A binder for this site has to satisfy two kinds of surface at once. One is a greasy patch of aliphatic side chains, which rewards close, water-excluding contact. The other is a polar rim of acids, amides and a histidine, which penalizes any buried polar group left without a partner. The target is a DUF5106 domain-containing protein from *Porphyromonas*, and the sequence shown may be only one domain of it. All structures and outcomes below are computed predictions, not laboratory measurements, so whether any of these designs really binds is unknown.

Target sequence: MNFNTLKVSSLTLLIALLLGACGGSKSEDKKSSAQAPEMPTPPAIMTDPTERAGYMLGGLFEDVEEITPDMFANDRAREEWLSDLYAIGNNADEEVQRRTMDTFFNLATPAMDSIALEIGANYLGHPNSPIFNEERYLLVMEEANKQGLLDTADQVRLEDRKALFNRNKVGFPAEDFTYQTADGSKHTLYNSFKGYELLLMFYNPDCGTCQKFMEYIGTSNIIKSAVKKGLKVLCIYAQDDVEEWLSKLSIVPDFATAGYNADGVIWNESLYDLKALPTLYLLDKEKKVILKDTFPQDIENYLDNR

Starting binder sequence: MTLLERLQRLAEKLREEIEELEEALEEAEEDEDSDDDDIEEYKEYIRMHRNYLKIAENQIEFLEELEAAQ

Backbone model:
Amino acid sequence: MNFNTLKVSSLTLLIALLLGACGGSKSEDKKSSAQAPEMPTPPAIMTDPTERAGYMLGGLFEDVEEITPDMFANDRAREEWLSDLYAIGNNADEEVQRRTMDTFFNLATPAMDSIALEIGANYLGHPNSPIFNEERYLLVMEEANKQGLLDTADQVRLEDRKALFNRNKVGFPAEDFTYQTADGSKHTLYNSFKGYELLLMFYNPDCGTCQKFMEYIGTSNIIKSAVKKGLKVLCIYAQDDVEEWLSKLSIVPDFATAGYNADGVIWNESLYDLKALPTLYLLDKEKKVILKDTFPQDIENYLDNR
Amino acid sequence: MTLLERLQRLAEKLREEIEELEEALEEAEEDEDSDDDDIEEYKEYIRMHRNYLKIAENQIEFLEELEAAQ
């Protein structure tokens, strides 16, 4: 299942609500303590998640002079504190999150910085994490880079990751590519389905989630109705195991076109972010992106409400 | 999809991936050619994915309680 940054924002709302119930010690010390900084509890009448996150982050570092690994009871407590920080940050305005991370990196020792970057990669930057948010992970990494915390190799990886994130943005043209159908015919995305909206799915036939998405798309009354009105569906196998692909073509709905990237360009040039399969797009009649890294249910909602 | 449905799907995927990782760890522990670094890497992946699952399950429980209160 692909949880892109825009879809994960609702998940982070619930984490912020859970953390808002956490009672904290109200230290009156003006200096760093031997205890981890605590977020203030938002007032009960503050129900907006973005306001609650801003309140919690805005008070987190009051009277904090330094943040060290030893301030936490154990490795688990430290990991939870950091993952909570990132989760709450996902709900905050970007500028609030940027200031929070700036302040954190300024106060953290080098050992604490290293741990925070590792936890950030594992919880904020990992597609299997319930708090995964690529846009916010890139924001955090950019702030770490400004603070001098990234070596040259990590800087290169950050720039590559940013470039990939900025491809195929909503409202912009999708990247073109060549694909082949089962009969060996070659096509390009842009020479295909001109004048029609397009559901574009990247998949691997061995992937259980991909199989579930295929079944959903093939049985959806909303999608089938849209197909009768001109919606096109293209399912692209992004790897190069032709025998595997051909042996499992039957999972692709009858109304869809199945293809594969025989020349490897999609993979070799990273034209689409395929960290998690399946990956779904909805494109307009001119191949501009309507929905990026989406779900079949979101496509149904778009089709039902246009 | 509703948020609850998305979390339920993620939790199901995570349970499947944890099972696969646990099987890979068992195979690595039984293979005399595996080194300790490989085994520790599997253990860390399993621990991390169990934490993801715990977070998702807590969110599912919260959402279910919220719906029941309405």

On the target, the greasy part includes F3, L6, V8, L11, L14, I15, L18, L19, P130 and I131. The polar part includes R76, E79, E80, D84, N122, H126 and N128, with Y123 offering both an aromatic ring and a hydroxyl. The binder is a 70-residue minibinder with two helices joined by an acidic loop. In the starting model, helix 1 places L10 against target F3 and P130, while K13 hydrogen-bonds to N128. Helix 2 places Y52 and I55 around Y123 and P130, and R47 forms a salt bridge with E79. This design is the first template.

## Candidate 1: R9K/L14W

R9K/L14W underperforms the template by a wide margin in silico. Both positions are on helix 1. In the template, R9 rests against target F213 and L14 only grazes N128. With both mutations, the model finds no reliable placement for the binder, so there are no new contacts to interpret. R9K keeps the positive charge, whereas L14W adds a lot of bulk, which may be harder to accommodate. The pair cannot be separated, and the template is unchanged.

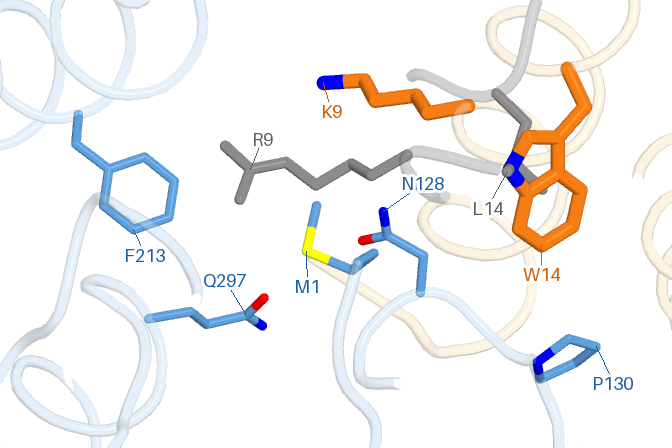
Close-up of R9K and L14W, with the old side chains in gray, the new ones in orange and target residues including N128, P130 and F213 in blue. Only one of the repeated predictions is pictured each time, with dashes for its possible hydrogen bonds; only those that persist from model to model count as bonds in the text.

## Candidate 2: K13F

K13F outperforms the template in silico. Position 13 is on helix 1, where the lysine hydrogen-bonds to target N128. The phenylalanine gives up that bond and instead lies against F3 and N128. Two other contacts also disappear: E17's hydrogen bond to N128 and Y52's contact with H126. The likely gain is an aromatic ring meeting another aromatic ring at F3, in place of a charged group beside a greasy residue. K13F is carried forward into the template.

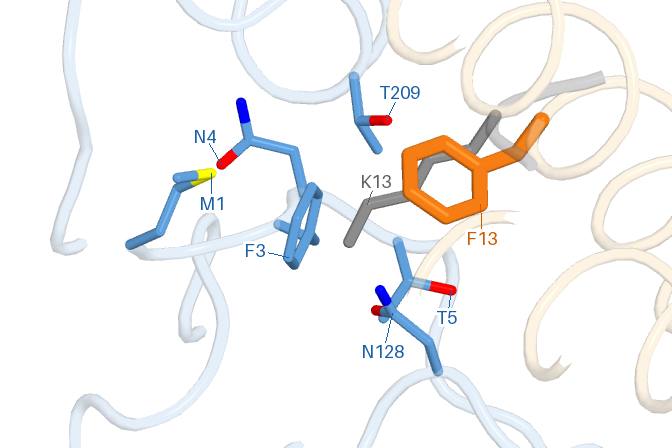
Close-up of K13F beside target residues F3, N4 and N128.

## Candidate 3: Y52T/L63I

Y52T/L63I underperforms by a wide margin in silico. Both positions are on helix 2. Y52 is a hub in the template: its side chain hydrogen-bonds to the backbone of target N122, and its ring touches N122, Y123, N128, S129 and P130. L63 makes only slight contact with I15. The modelled complex loses its reliable placement. Threonine is far too small to cover what the tyrosine covers, a plausible cause, though L63I is not ruled out. The template stays as it was.

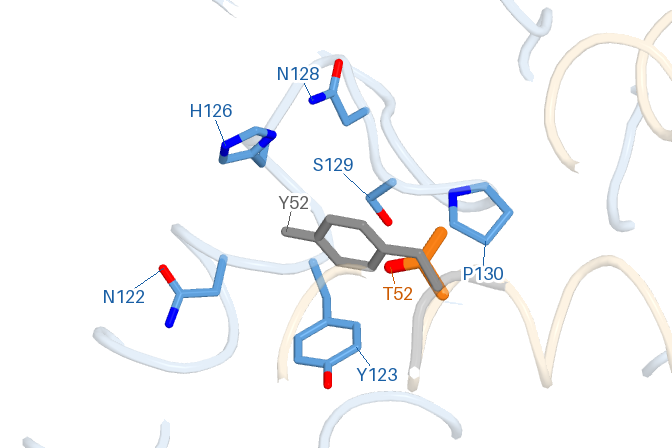
Close-up of Y52T, laid onto the earlier design's pose, near target residues N122, Y123, N128 and P130.

## Candidate 4: L66W

L66W underperforms in silico, though not drastically. L66 is near the end of helix 2 and has no steady target contact in the template. The tryptophan finds one, against T47, D48 and P49, but the whole pose shifts with it. N51 gains a hydrogen bond to R76, and A56 and F62 each pick up a proline contact. In exchange, F13 and H49 lose N128, and M48 loses N122. The new contacts probably don't repay those lost at the center. The mutation is dropped.

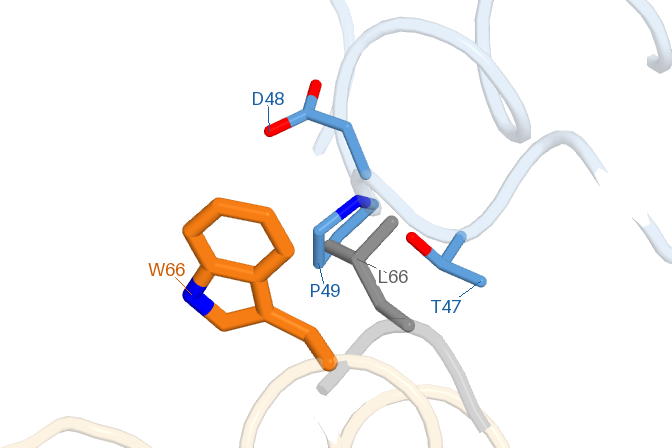
Close-up of L66W by target residues T47, D48 and P49, with the old binder laid onto the new pose.

## Candidate 5: Y52L

Y52L, a single mutation, underperforms by a wide margin in silico. It replaces the same helix 2 hub with a side chain that is greasy but not aromatic. Again the model has no dependable pose. Leucine has neither the flat ring nor the hydroxyl, so hydrophobicity alone appears insufficient here. This candidate can't say which of the two missing features matters more. Y52 remains in the template.

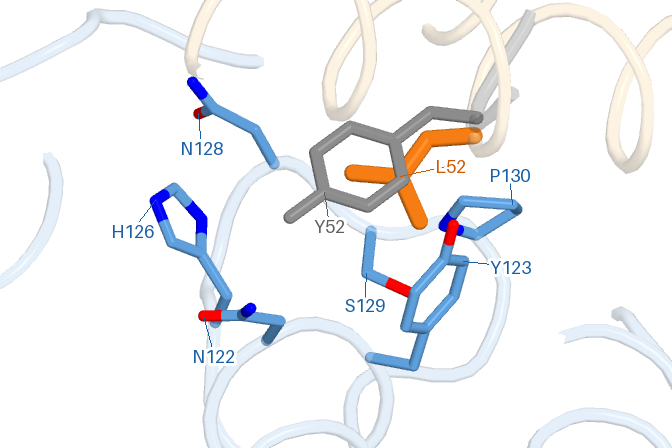
Close-up of Y52L, laid onto the earlier design's pose, near target residues N122, Y123, N128 and P130.

## Candidate 6: F13R/N51D

F13R/N51D underperforms by a wide margin in silico. On helix 1, arginine abandons F3 and N128 and makes only slight contact with T209. On helix 2, N51 hydrogen-bonds to Y123 in the template. Aspartate keeps that bond and adds a salt bridge with R76, but it also brings a negative charge close to E79. The pose shifts. Loss of the aromatic contact at 13 and repulsion at 51 could both contribute, and the pair does not separate them. The template keeps F13 and N51.

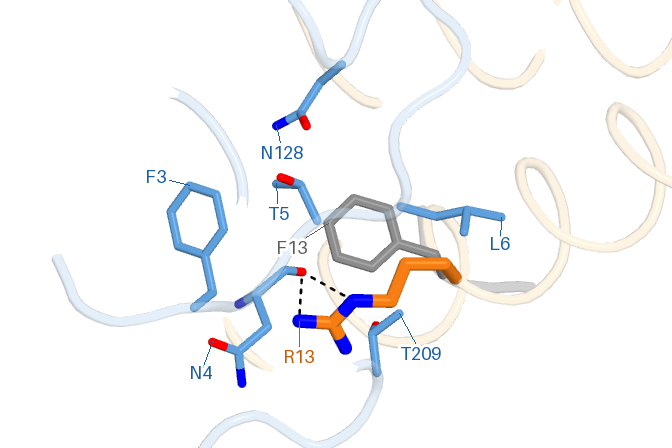
Close-up of F13R near target residues F3, L6, N128 and T209.

## Candidate 7: N51L/Q59T

N51L/Q59T underperforms by a wide margin in silico. Both positions are on helix 2. Leucine at 51 cannot hydrogen-bond through its side chain, so the link to Y123 goes, leaving faint contact with R76, E79 and Y123. Q59 has only light contact with T12, P130 and I131, and threonine keeps just a trace of T12. The pose shifts as well. A greasy side chain among charged and polar neighbors is a likely liability, but Q59T may share the blame. Neither mutation is kept.

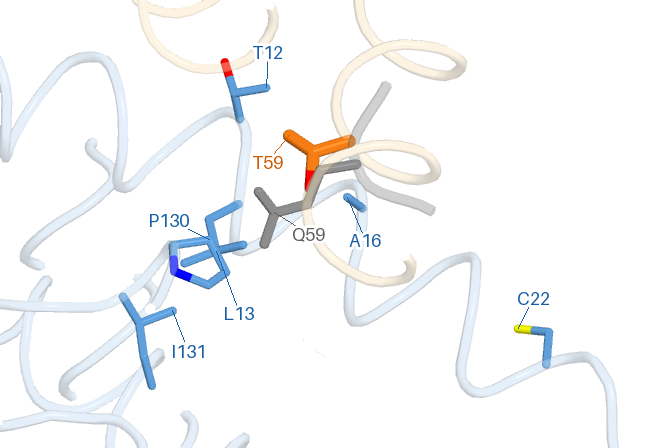
Close-up of Q59T near target residues T12, A16, P130 and I131.

## Candidate 8: I55T/L66R

I55T/L66R underperforms in silico. On helix 2, I55 sits against target Y123 and P130. Threonine retains both, adds I131 and hydrogen-bonds to S83. Arginine at 66 reaches T47, D48 and P49, the same patch that tryptophan reached from this position. The binder settles into a different pose, so the local gains at 55 don't carry over into a better prediction. The contacts alone don't show which mutation is responsible, and the template is unchanged.

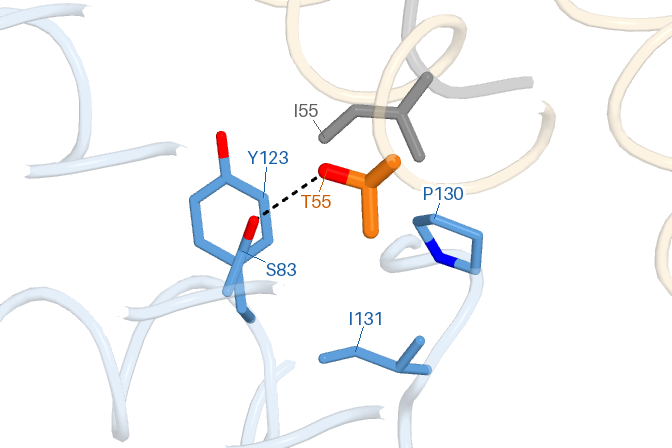
Close-up of I55T near target residues S83, Y123, P130 and I131.

## Candidate 9: Y45L/Y52Q/I55E

Y45L/Y52Q/I55E underperforms by a wide margin in silico. All three positions are on helix 2. Y45 has slight contact with target M1 and H126, Y52 is the hub, and I55 covers Y123 and P130. No trustworthy pose emerges. Two of the mutations put polar or charged groups where greasy contact was being made, which probably costs more than it returns. The three effects cannot be told apart, and none is carried forward.

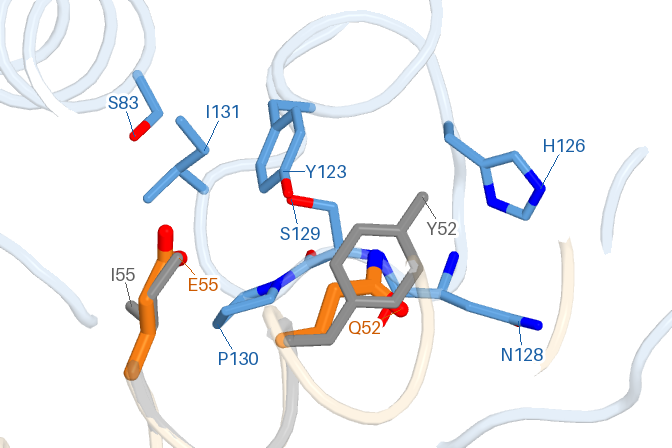
Close-up of Y52Q and I55E, laid onto the earlier design's pose, near target residues S83, Y123, N128 and P130.

## Candidate 10: L14R

L14R, on its own, underperforms by a wide margin in silico. L14 is on helix 1 and only grazes target N128, yet replacing it with arginine leaves the model without a credible placement. So small a contact doesn't explain so large an effect. The leucine may matter more to the binder's own packing than to the target, but the contacts do not test this. L14 stays.

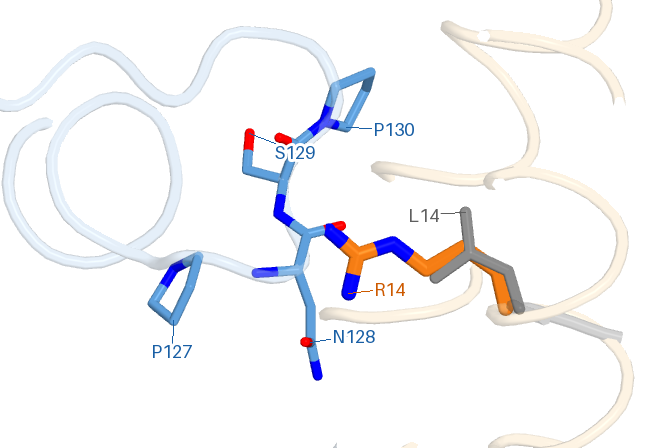
Close-up of L14R, laid onto the earlier design's pose, near target residues N128, S129 and P130.

## Candidate 11: Y52F/I55F

Y52F/I55F outperforms the template in silico. At 52, phenylalanine gives up the hydrogen bond to the N122 backbone but keeps the ring's contacts and adds H126. At 55, the larger ring trades Y123 for S83, A87 and I131 while holding P130. The pose shifts: F13 gains L6 and R6 gains L11, while N51 loses Y123. More aromatic surface over a largely greasy patch is the likely benefit, though credit can't be divided between the two. Both mutations join K13F in the template.

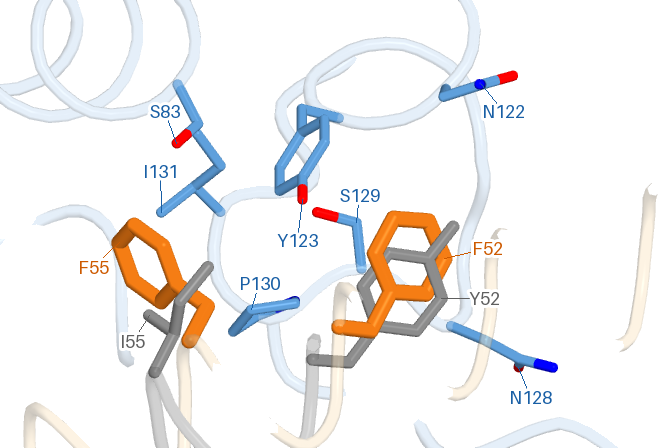
Close-up of Y52F and I55F near target residues S83, N122, Y123, P130 and I131.

## Candidate 12: F62R

F62R performs about the same as the template in silico. F62 is on helix 2, against target A16, L19 and G20. Arginine keeps only a light touch on L19 and gains no charged partner. Even so, the loss of greasy contact hardly registers, perhaps because arginine's long chain can leave its charge in water. With no predicted gain, the template keeps F62.

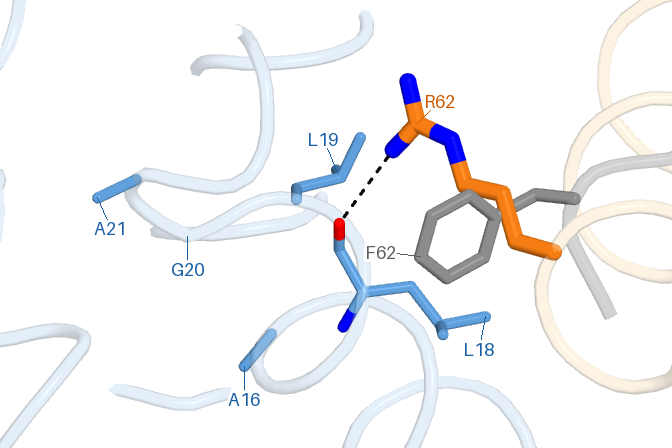
Close-up of F62R near target residues A16, L19 and G20.

## Candidate 13: L10A/N58R/F62R

L10A/N58R/F62R outperforms the template in silico. On helix 1, L10A gives up most of the contact with V8 and P130. On helix 2, N58 had no steady contact, but R58 lies along E80 and forms a salt bridge with D84. R62 now pairs with D84 too and touches L19 and C22. N51 regains Y123, this time through its own backbone, and F55 also touches Y123. Positive charge facing two acids is the probable advantage, though L10A's share is unknown. All three mutations enter the template.

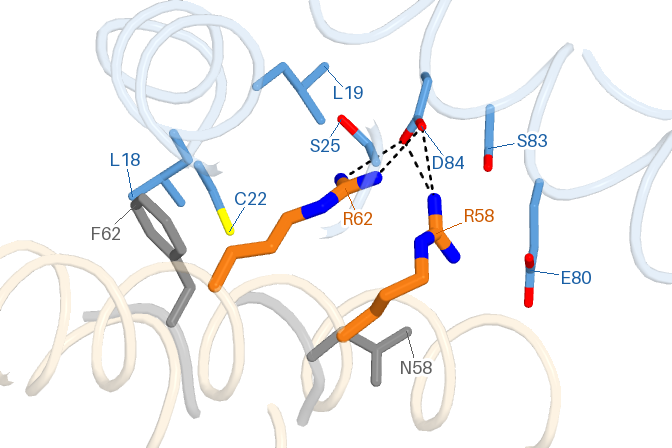
Close-up of N58R and F62R near target residues L19, C22, E80 and D84.

## Candidate 14: L7R/Q59L

L7R/Q59L underperforms in silico. On helix 1, R7 replaces a slight contact with L18 by contact with L11, and its side chain hydrogen-bonds to the P130 backbone. On helix 2, L59 settles against I15, and F55 reaches I15 as well. However, the pose shifts and R62 loses both L19 and its salt bridge with D84. Losing that charge pairing plausibly outweighs the gains. The template is unchanged.

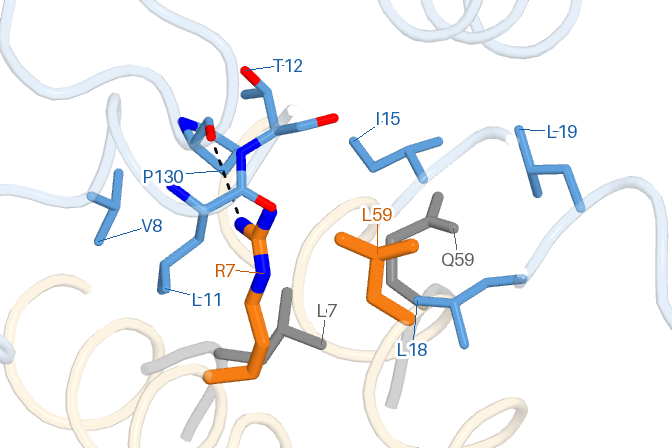
Close-up of L7R and Q59L near target residues L11, I15, L18 and P130.

## Candidate 15: L21F/K54R

L21F/K54R is level with the template in silico. On helix 1, L21 touches target F3, and the phenylalanine adds M1. On helix 2, K54 lies against R76 despite the matching charge, and arginine does the same. Y45 also gains a hydrogen bond to N128. One mutation swaps greasy for greasy and the other positive for positive, so a small net effect is unsurprising. Neither is adopted.

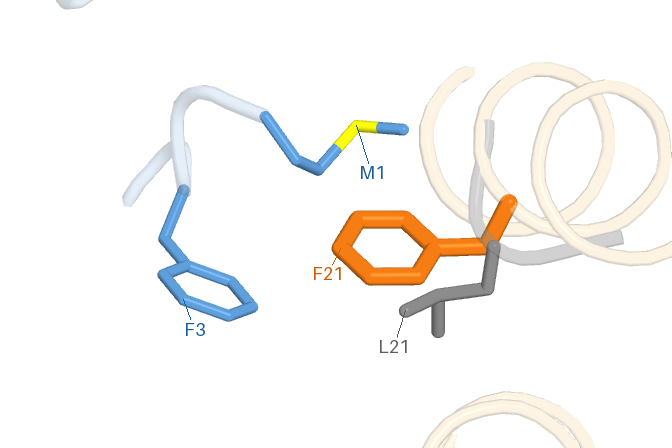
Close-up of L21F near target residues M1 and F3.

## Candidate 16: L14K/E41Q/R58S

L14K/E41Q/R58S underperforms by a wide margin in silico. L14, on helix 1, has only slight contact with N128 and P130, and E41, on helix 2, just reaches M1. R58 is the one with substantial contacts, to E80 and D84. The model gives no dependable pose. Serine is too short and uncharged to replace arginine's salt bridge, which may contribute, but the three mutations cannot be separated. The template stands.

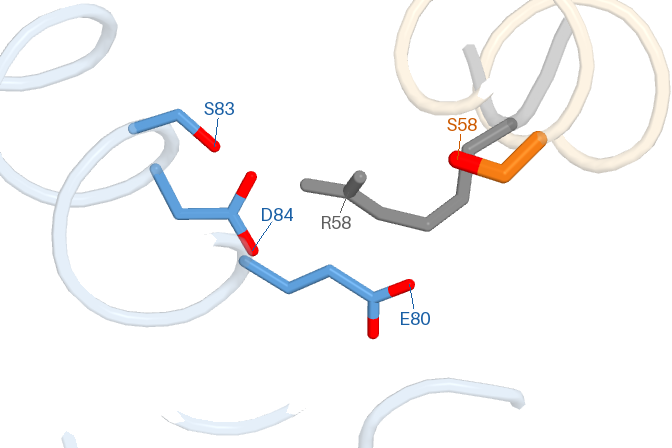
Close-up of R58S, laid onto the earlier design's pose, near target residues E80, S83 and D84.

## The final template

The best design is candidate 13, which carries K13F, Y52F, I55F, L10A, N58R and F62R. It outperforms the starting design by a wide margin in silico, and its modelled interface is confident.

Final binder sequence: MTLLERLQRAAEFLREEIEELEEALEEAEEDEDSDDDDIEEYKEYIRMHRNFLKFAERQIERLEELEAAQ

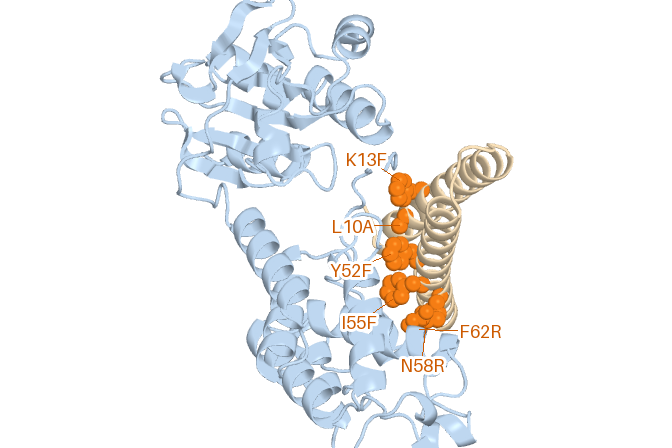
The whole final complex, with the target in pale blue, the binder in pale orange and the side chains that differ from the start as orange spheres.

## What this target wants from a binder

The predictions favor an aromatic side chain at 52, against N122, Y123, H126, N128, S129 and P130. Leucine alone fails badly there, and threonine and glutamine fail in combinations. Phenylalanine is in a winning pair, so the tyrosine hydroxyl seems dispensable. Position 55 suits a large greasy group over A87, P130 and I131, though its evidence always comes from combinations. Position 13 favors phenylalanine near L6 and N128, and that gain was isolated.

Facing E80 and D84, the predictions favor arginine at 58 and 62. F62R alone changes little, so the benefit appears only in combination. At 51, asparagine is the safer choice near E79 and Y123, since aspartate and leucine both appear in losing pairs.

Avoid replacing L14: arginine alone is very damaging, and the tryptophan and lysine combinations fail too, for reasons the contacts do not reveal. Avoid large or long side chains at 66 as well. Tryptophan alone hurts, and arginine is in a losing pair; both reach the T47 to P49 patch as the pose changes. A new contact is worth little in these models if it pulls the binder away from its central ones.